User: A valine in a target helix, touched by all three of a nanobody's binding loops, stands out at this site. The target is an NlpC/P60 family protein from Bradyrhizobium, possibly just one domain.

Target: MKSISSDMIPEHFWGIRYDQNHDPNTPTLPSISESPNCQNFAYSLLKHVGCEVSPFRSSNLWQDSNETHVVTDELRALDLLLFNRTKNPWGAHVALYLGDDRAIHLSKKQSEPVIWPLAQFRELAEYRIFIGAKRLRSIAVSP

Starting nanobody: QVQLQESGGGLVQPGGSLRLSCAASGTIIKNHVMGWYRQAPGKERELVASIISEELPIYAESVEGRFTISRDNVKNTLYLQMNSLKPEDTAMYYCRDFDLDSWGQGTQVTVSS

Structure prediction before any mutation:
Amino acid sequence: MKSISSDMIPEHFWGIRYDQNHDPNTPTLPSISESPNCQNFAYSLLKHVGCEVSPFRSSNLWQDSNETHVVTDELRALDLLLFNRTKNPWGAHVALYLGDDRAIHLSKKQSEPVIWPLAQFRELAEYRIFIGAKRLRSIAVSP
Amino acid sequence: QVQLQESGGGLVQPGGSLRLSCAASGTIIKNHVMGWYRQAPGKERELVASIISEELPIYAESVEGRFTISRDNVKNTLYLQMNSLKPEDTAMYYCRDFDLDSWGQGTQVTVSS
């Protein structure tokens, strides 16, 4: 199974803090608009590996059918995962799947990037419902 | 001084194969994200393939199954094996080091009908 280890995440991504994109001592994210949140962190990682996606808010990401599609088979590295308290995609938390049942995400509560097993998301009420995953149409990741 | 030097382009018939090379100097590419882009006349440069590690290549949908990206860490060289070439693969192909945001000068691939 193809997976991304923590050693493969560039060092400057680990220094990003939630809502700190204007702090002179924090790395500037090259691919996101102006503030580091869960979606923009995920999109910046995608951009670092050559995968571009529009900077959708979570509900727009879920509704998009032009650049992404809903994943109906097994998850693959670089899939965008959406979690929320309910099945409503508005305000959903976005994480980037790394393979091997793990995702990296930047959340307000954690303040810094962290890799969690998928089961750990369900331990928190705000992430308890896995809405689904979105995969970029323009690329293929080997199974 | 970092330099990326592409080679291996040329003229090939549809269905043919080419192997592109990108020799890196002034840096070690072993732990870098590396990739290939291409640009056809009048079009924007597009990702063809990138490699995060030997175990995780990423391909444009249009080349998946036909192209293979790889790296030789002893030779410090990135490769793109291109099989089953089609006229729409005609483009200038560029090597990129994503960690350094460095580009090669390009090598032309022309697939004649």
């Amino acid at each position: 199974m193809k997976s991304i280890s923590s050693d493969m995440i560039p060092e400057h991504f680990w220094g990003i803090r939630y809502d700190q994109n204007h702090d002179p001592n924090t790395p500037t994210l090259p691919s996101i608009s102006e503030s580091p949140n869960c979606q923009n962190f995920a999109y910046s990682l995608l951009k670092h590996v050559g995968c571009e996606v529009s900077p959708f808010r979570s509900s727009n990401l879920w509704q998009d059918s032009n650049e992404t599609h809903v994943v109906t088979d097994e998850l693959r590295a670089l899939d965008l995962l959406l979690f929320n308290r309910t099945k409503n995609p508005w305000g959903a938390h976005v994480a980037l799947y790394l393979g091997d049942d793990r995702a990296i995400h930047l959340s307000k509560k954690q303040s810094e990037p962290v890799i969690w097993p998928l089961a750990q998301f369900r331990e928190l009420a705000e992430y308890r419902i896995f809405i689904g995953a979105k995969r970029l149409r323009s690329i293929a990741v080997s199974p | 001084q970092v330099q990326l030097q592409e080679s291996g382009g040329g003229l090939v018939q549809p269905g043919g194969s080419l192997r592109l090379s990108c020799a890196a100097s002034g840096t070690i590419i072993k732990n870098h994200v590396m990739g290939w882009y291409r640009q056809a006349p009048g079009k924007e440069r597009e990702l063809v393939a990138s490699i995060i590690s030997e175990e995780l290549p990423i391909y444009a949908e249009s080349v998946e199954g036909r192209f293979t990206i790889s790296r030789d860490n002893v030779k410090n060289t990135l490769y793109l094996q291109m099989n089953s070439l089609k006229p729409e693969d005609t483009a200038m192909y560029y090597c990129r080091d994503f960690d350094l945001d460095s580009w090669g000068q390009g090598t032309q691939v022309t697939v004649s009908s």

With each chain numbered sequentially, how do the two meet?

Reply: That valine is the target's Val49. The binder's CDR2 also reaches the target's N-terminal stretch and, with nearby framework residues, its C-terminal segment. All structures and binding effects here are computed, and none has been tested experimentally. Each mutant is compared with the parent sequence, meaning the best design so far.

User: The binder's Ile52, in CDR2, rests against target Ile4, Met8 and Val49. Does Ile52Pro give better predicted affinity?

Reply: No, poorer predicted affinity. Proline touches only Val49, so its compact ring probably cannot span this hydrophobic patch.

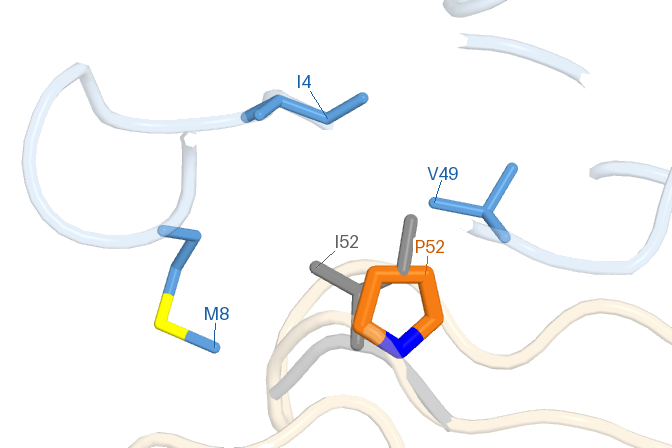
Ile52Pro near target Ile4, Met8 and Val49, with the old side chain gray, the new one orange and target residues blue. Throughout, dashed lines are the polar contacts of just the one model drawn; some don't hold up in repeat predictions, and the text doesn't count them.

User: In CDR2, Ser50 hydrogen-bonds to the target's Val49 backbone, and Glu55 uses its own backbone to bond with target Lys2. Suppose Ser50Asn + Glu55Arg were introduced. What would happen?

Reply: Binding would probably weaken greatly, and no reliable pose emerges. Asparagine may crowd the target backbone, or arginine may repel Lys2; the pair doesn't separate these possibilities.

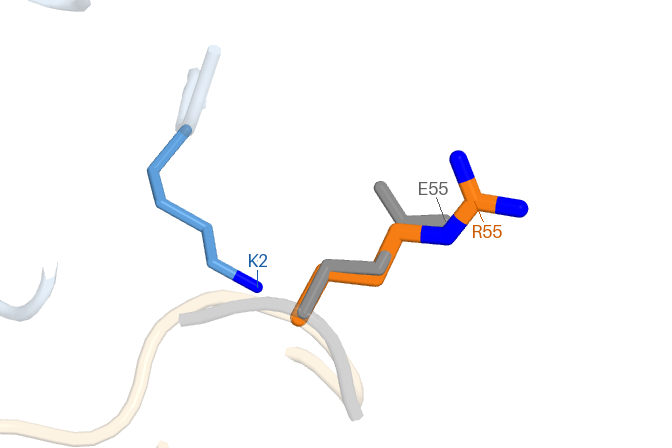
Glu55Arg near target Lys2, overlaid on the parent's pose.

User: The binder's Leu56, also in CDR2, lies against target Ile4 and Ala77. Does combining the same serine replacement with a change there, Ser50Asn + Leu56Ala, make a weaker binder?

Reply: Yes, much weaker in the prediction, with no dependable pose. The recurring Asn50 is a suspect, but alanine also removes most of a hydrophobic side chain.

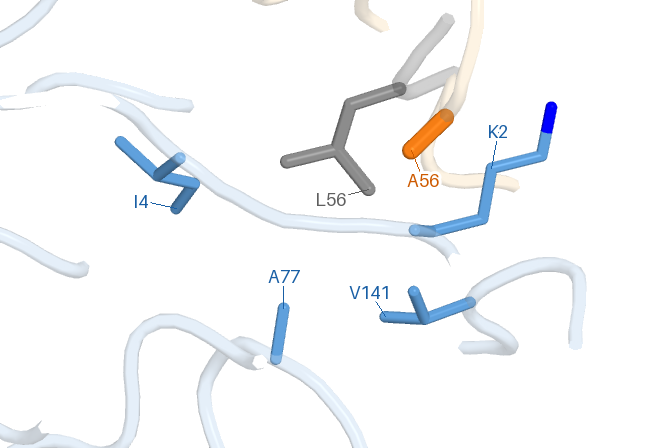
Leu56Ala near target Ile4 and Ala77, overlaid on the parent's pose.

User: Val33 in CDR1 touches target Val49, while Phe98 in CDR3 covers target His48, Val49 and Gly50. How does Val33Ser + Phe98Trp fare?

Reply: It is predicted to fare far worse, and its placement is uncertain. Serine puts a polar group by Val49 and tryptophan adds bulk, either of which could disturb the fit.

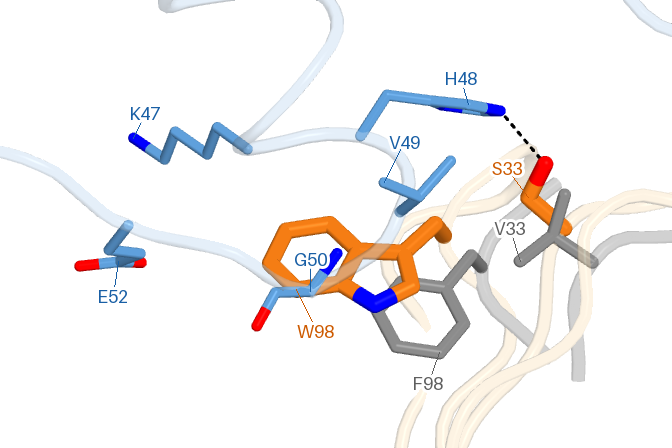
Val33Ser + Phe98Trp near target His48, Val49 and Gly50.

User: Val33 sits on target Val49, and Pro57 in CDR2 only grazes target Ala140. Would Val33Ala + Pro57Asn bind better or worse?

Reply: Worse than the parent sequence, the prediction says. Asn57 gains a backbone-to-backbone hydrogen bond with target Ser142, but Ala33 makes no stable contact and the binder's Ile52 loses target Met8. The lost packing may outweigh the new bond.

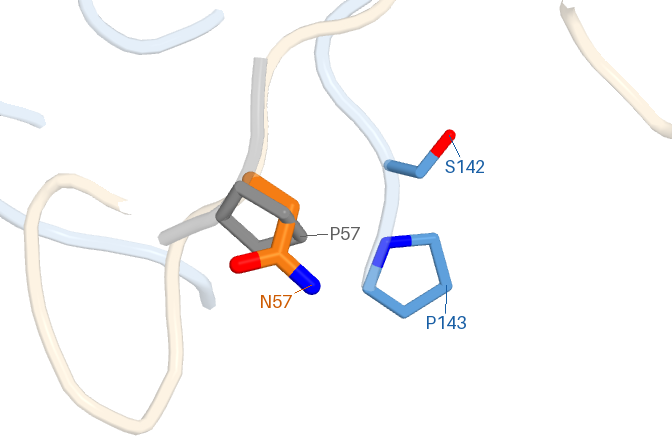
Pro57Asn near target Ser142 and Pro143.

User: Val33 and Leu56 both meet hydrophobic target residues, Val49 for the first and Ile4 and Ala77 for the second. Does Val33Ile + Leu56Lys improve predicted affinity?

Reply: No, it is far poorer, and the model finds no convincing arrangement. Lysine brings charge to a greasy patch near target Lys2, though the larger isoleucine could also be responsible.

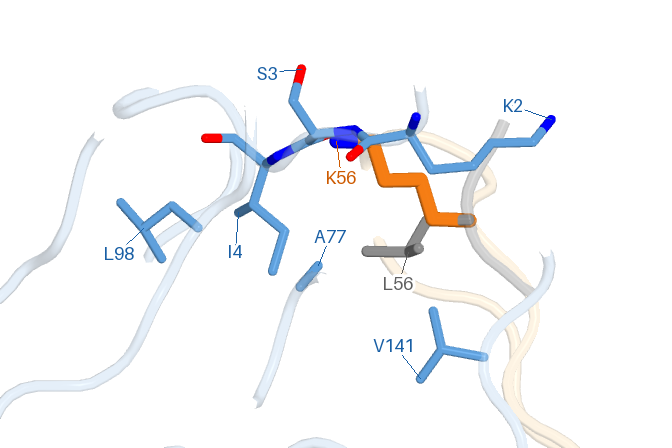
Leu56Lys near target Lys2, Ile4 and Ala77, overlaid on the parent's pose.

User: Ser53 in CDR2 touches target Met8, and Pro57 brushes target Ala140. What would Ser53Glu + Pro57Ala do to binding?

Reply: It would likely improve, so this mutant becomes the parent sequence. Glu53 keeps Met8 and hydrogen-bonds to both the backbone and side chain of target Ser5. Ala57 forms backbone hydrogen bonds with target Ser142, plausibly because it has the amide hydrogen that proline lacks. The binder's Glu55 also trades its backbone bond to target Lys2 for packing and a salt bridge. Either replacement, or both, could account for the gain.

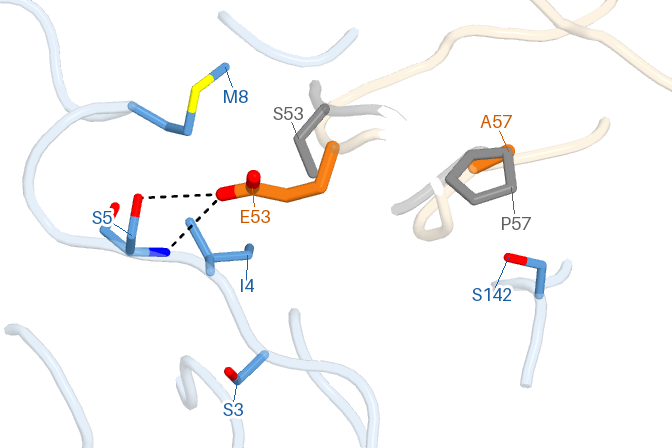
Ser53Glu + Pro57Ala near target Ser5, Met8 and Ser142.

User: Glu55 now pairs with target Lys2 and makes a backbone bond to target Ser142. Ile58 in CDR2 contacts target Val49, Cys51, Leu78 and Ile139. Is Glu55Asp + Ile58Val a weaker binder?

Reply: Not weaker; predicted to be stronger, in fact, and it becomes the parent sequence. Asp55 retains only packing against Lys2, and Val58 only Cys51 and Ile139. These reduced contacts don't explain the improvement.

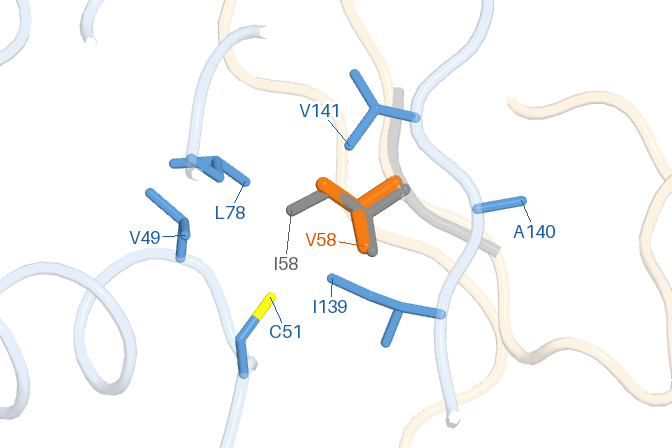
Ile58Val near target Val49, Cys51, Leu78 and Ile139.

User: Ser50 bonds to the target's Val49 backbone, and Tyr59 in CDR2 pairs backbone to backbone with target Ala140. How does Ser50Thr + Tyr59Arg compare with the parent sequence?

Reply: It fares far worse in the prediction. Thr50 keeps the bond and adds packing on Val49, whereas Arg59 loses the backbone pairing and merely skims the target's tail. That loss is a plausible cause, although threonine isn't cleared.

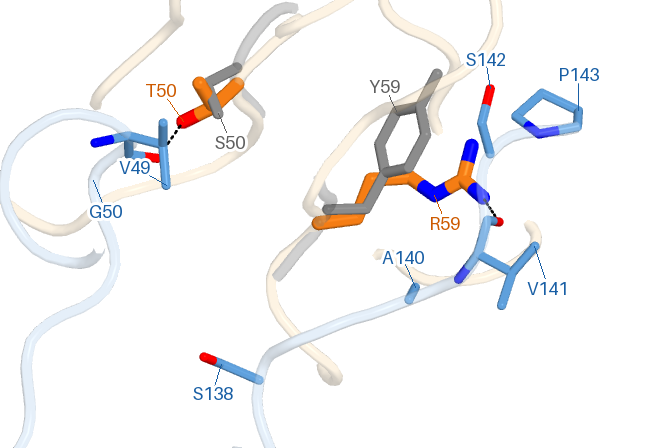
Ser50Thr + Tyr59Arg near target Val49, Ser138, Ala140 and Ser142.

User: Phe98 lies across target His48, Val49 and Gly50. Would Phe98Thr bind better or worse?

Reply: Worse, according to the model. Thr98 touches only His48. The binder's Val33 gains packing on that histidine and its Asp99 gains a hydrogen bond to it, but threonine apparently offers too little of its own to replace the ring.

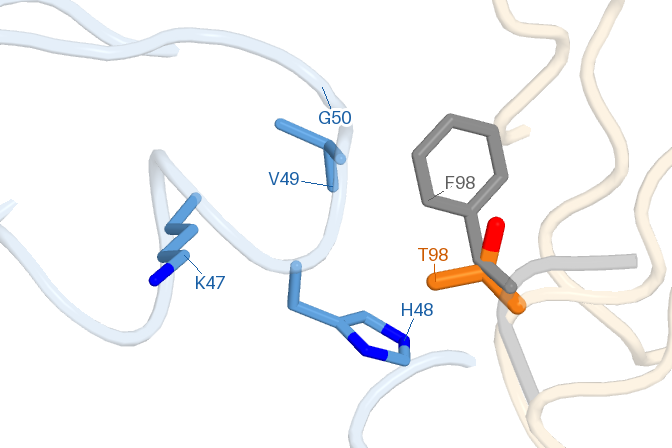
Phe98Thr near target His48, Val49 and Gly50.

User: Leu56 now contacts target Lys2, Ile4 and Ala77, while Tyr59 pairs with target Ala140. Does Leu56His + Tyr59Leu give better predicted affinity?

Reply: No, far poorer, without a trustworthy pose. Histidine may be too polar for leucine's patch, or losing tyrosine may unsettle the backbone pairing.

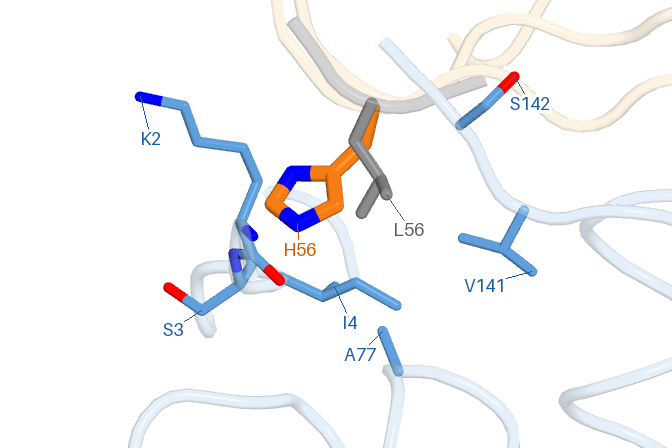
Leu56His near target Lys2, Ile4 and Ala77, overlaid on the parent's pose.

User: Ala57 pairs with the backbone of target Ser142, and Asp99 in CDR3 lightly touches target His48. Suppose Ala57Tyr + Asp99Thr were introduced?

Reply: Binding would probably weaken sharply. Both positions keep those contacts, and the binder's Tyr59 gains packing on Ser142, but its Glu53 loses a hydrogen bond to target Ser5. Such modest shifts don't readily explain so large a drop.

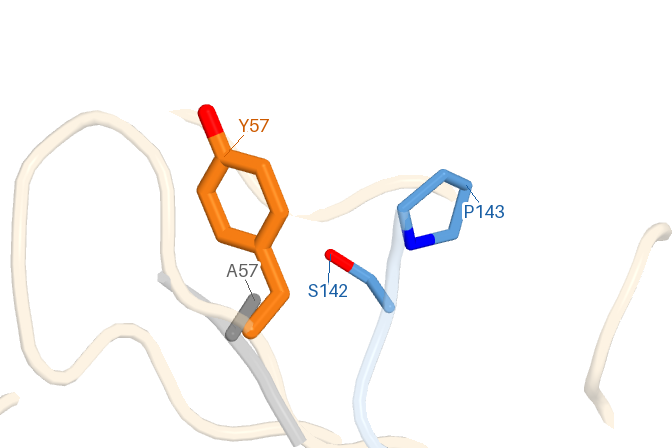
Ala57Tyr near target Ser142 and Pro143.

User: With Phe98 still covering target His48, Val49 and Gly50, does Phe98Asn make a weaker binder?

Reply: No, a stronger one is predicted, and it becomes the parent sequence. Asn98 hydrogen-bonds to the His48 backbone and the binder's Asp99 bonds to the same histidine, while its Val58 loses target Cys51. The Asp99 bond also appears with Thr98, so asparagine's own bond is the likelier advantage. Backbone carbonyls near a helix end often have room for such a donor.

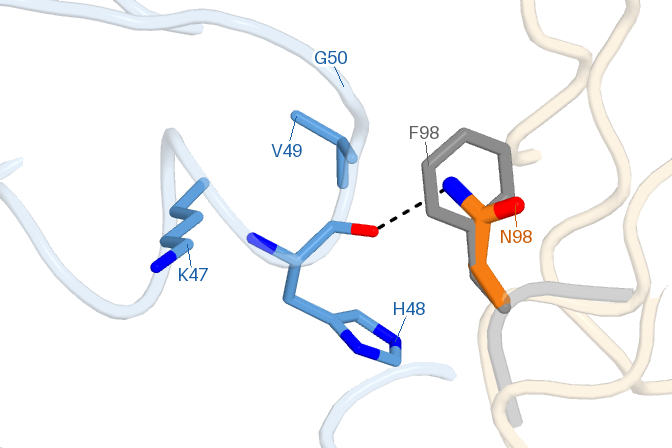
Phe98Asn near target His48, Val49 and Gly50.

User: Ile52 now rests on target Ile4 and Val49. How does Ile52Met fare?

Reply: It is expected to fare worse. Met52 keeps only Val49, and the binder's Glu53 also loses target Ile4, although Asp55 gains a backbone bond to target Lys2. Proline loses Ile4 as well, which suggests that isoleucine's branched shape matters beyond simple hydrophobicity.

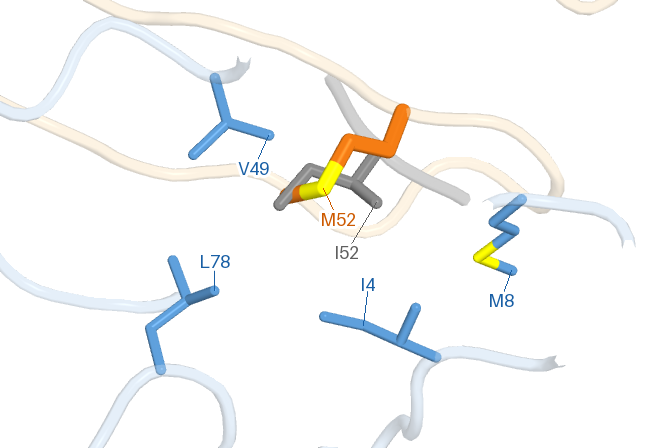
Ile52Met near target Ile4, Met8 and Val49.

User: Ser50 still bonds to the target's Val49 backbone. Would Ser50Met bind better or worse?

Reply: Far worse in the prediction, with no credible pose. This single replacement removes the hydroxyl and adds bulk. Since the asparagine and threonine mutants also do badly, albeit with other changes, the position probably needs to be both small and polar.

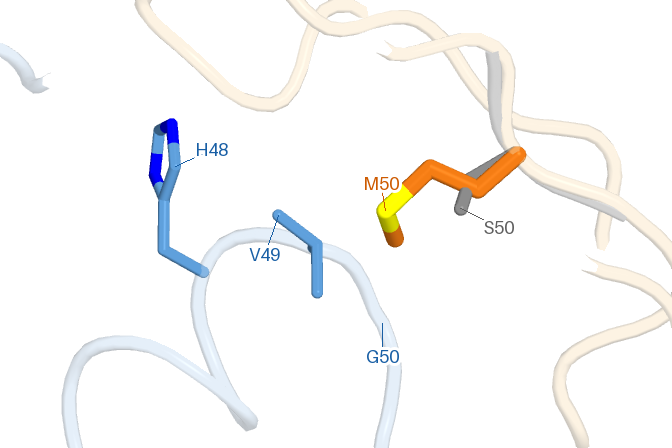
Ser50Met near target His48, Val49 and Gly50, overlaid on the parent's pose.

User: Which design is best overall?

Reply: The one carrying Ser53Glu + Glu55Asp + Pro57Ala + Ile58Val + Phe98Asn. It is predicted to bind far better than the starting nanobody, and its interface is modelled with confidence.

Final sequence: QVQLQESGGGLVQPGGSLRLSCAASGTIIKNHVMGWYRQAPGKERELVASIIEEDLAVYAESVEGRFTISRDNVKNTLYLQMNSLKPEDTAMYYCRDNDLDSWGQGTQVTVSS

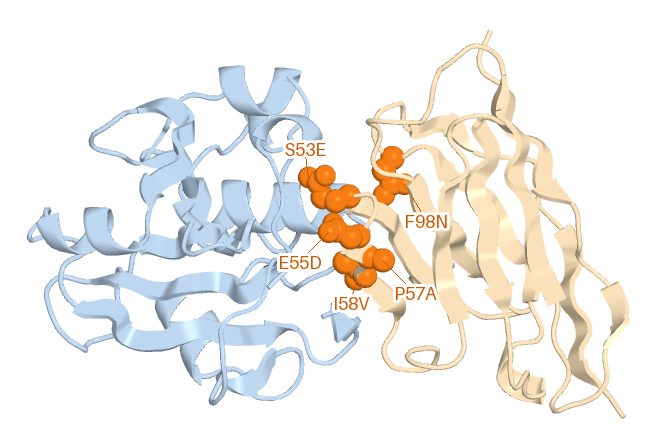
The final complex, with the target pale blue, the binder pale orange and side chains that differ from the start as orange spheres.

User: What does this target want from a binder?

Reply: Around target Val49 and Ile4, the predictions favor closely fitted hydrophobic side chains, namely the binder's Val33, Ile52 and Leu56. At the target's His48 and Val49 backbone they favor compact hydrogen-bonding groups, Asn98 and Ser50, with Asp99 also engaging the histidine.

At the target's N-terminus, the best design uses acidic residues: Glu53 bonds to Ser5, and Asp55 forms a salt bridge with Lys2 in the final model. Along the C-terminal segment, backbone pairing joins the binder's Ala57, Tyr59 and Glu61 to target Ser142, Ala140 and Ser138, while Val58 sits against target Ile139.

The clearest things to avoid in the binder are methionine at 50, proline or methionine at 52, and threonine at 98. Changes at 33, 56 and 59, and Ala57Tyr + Asp99Thr, also look unfavorable, though that evidence comes only from paired replacements.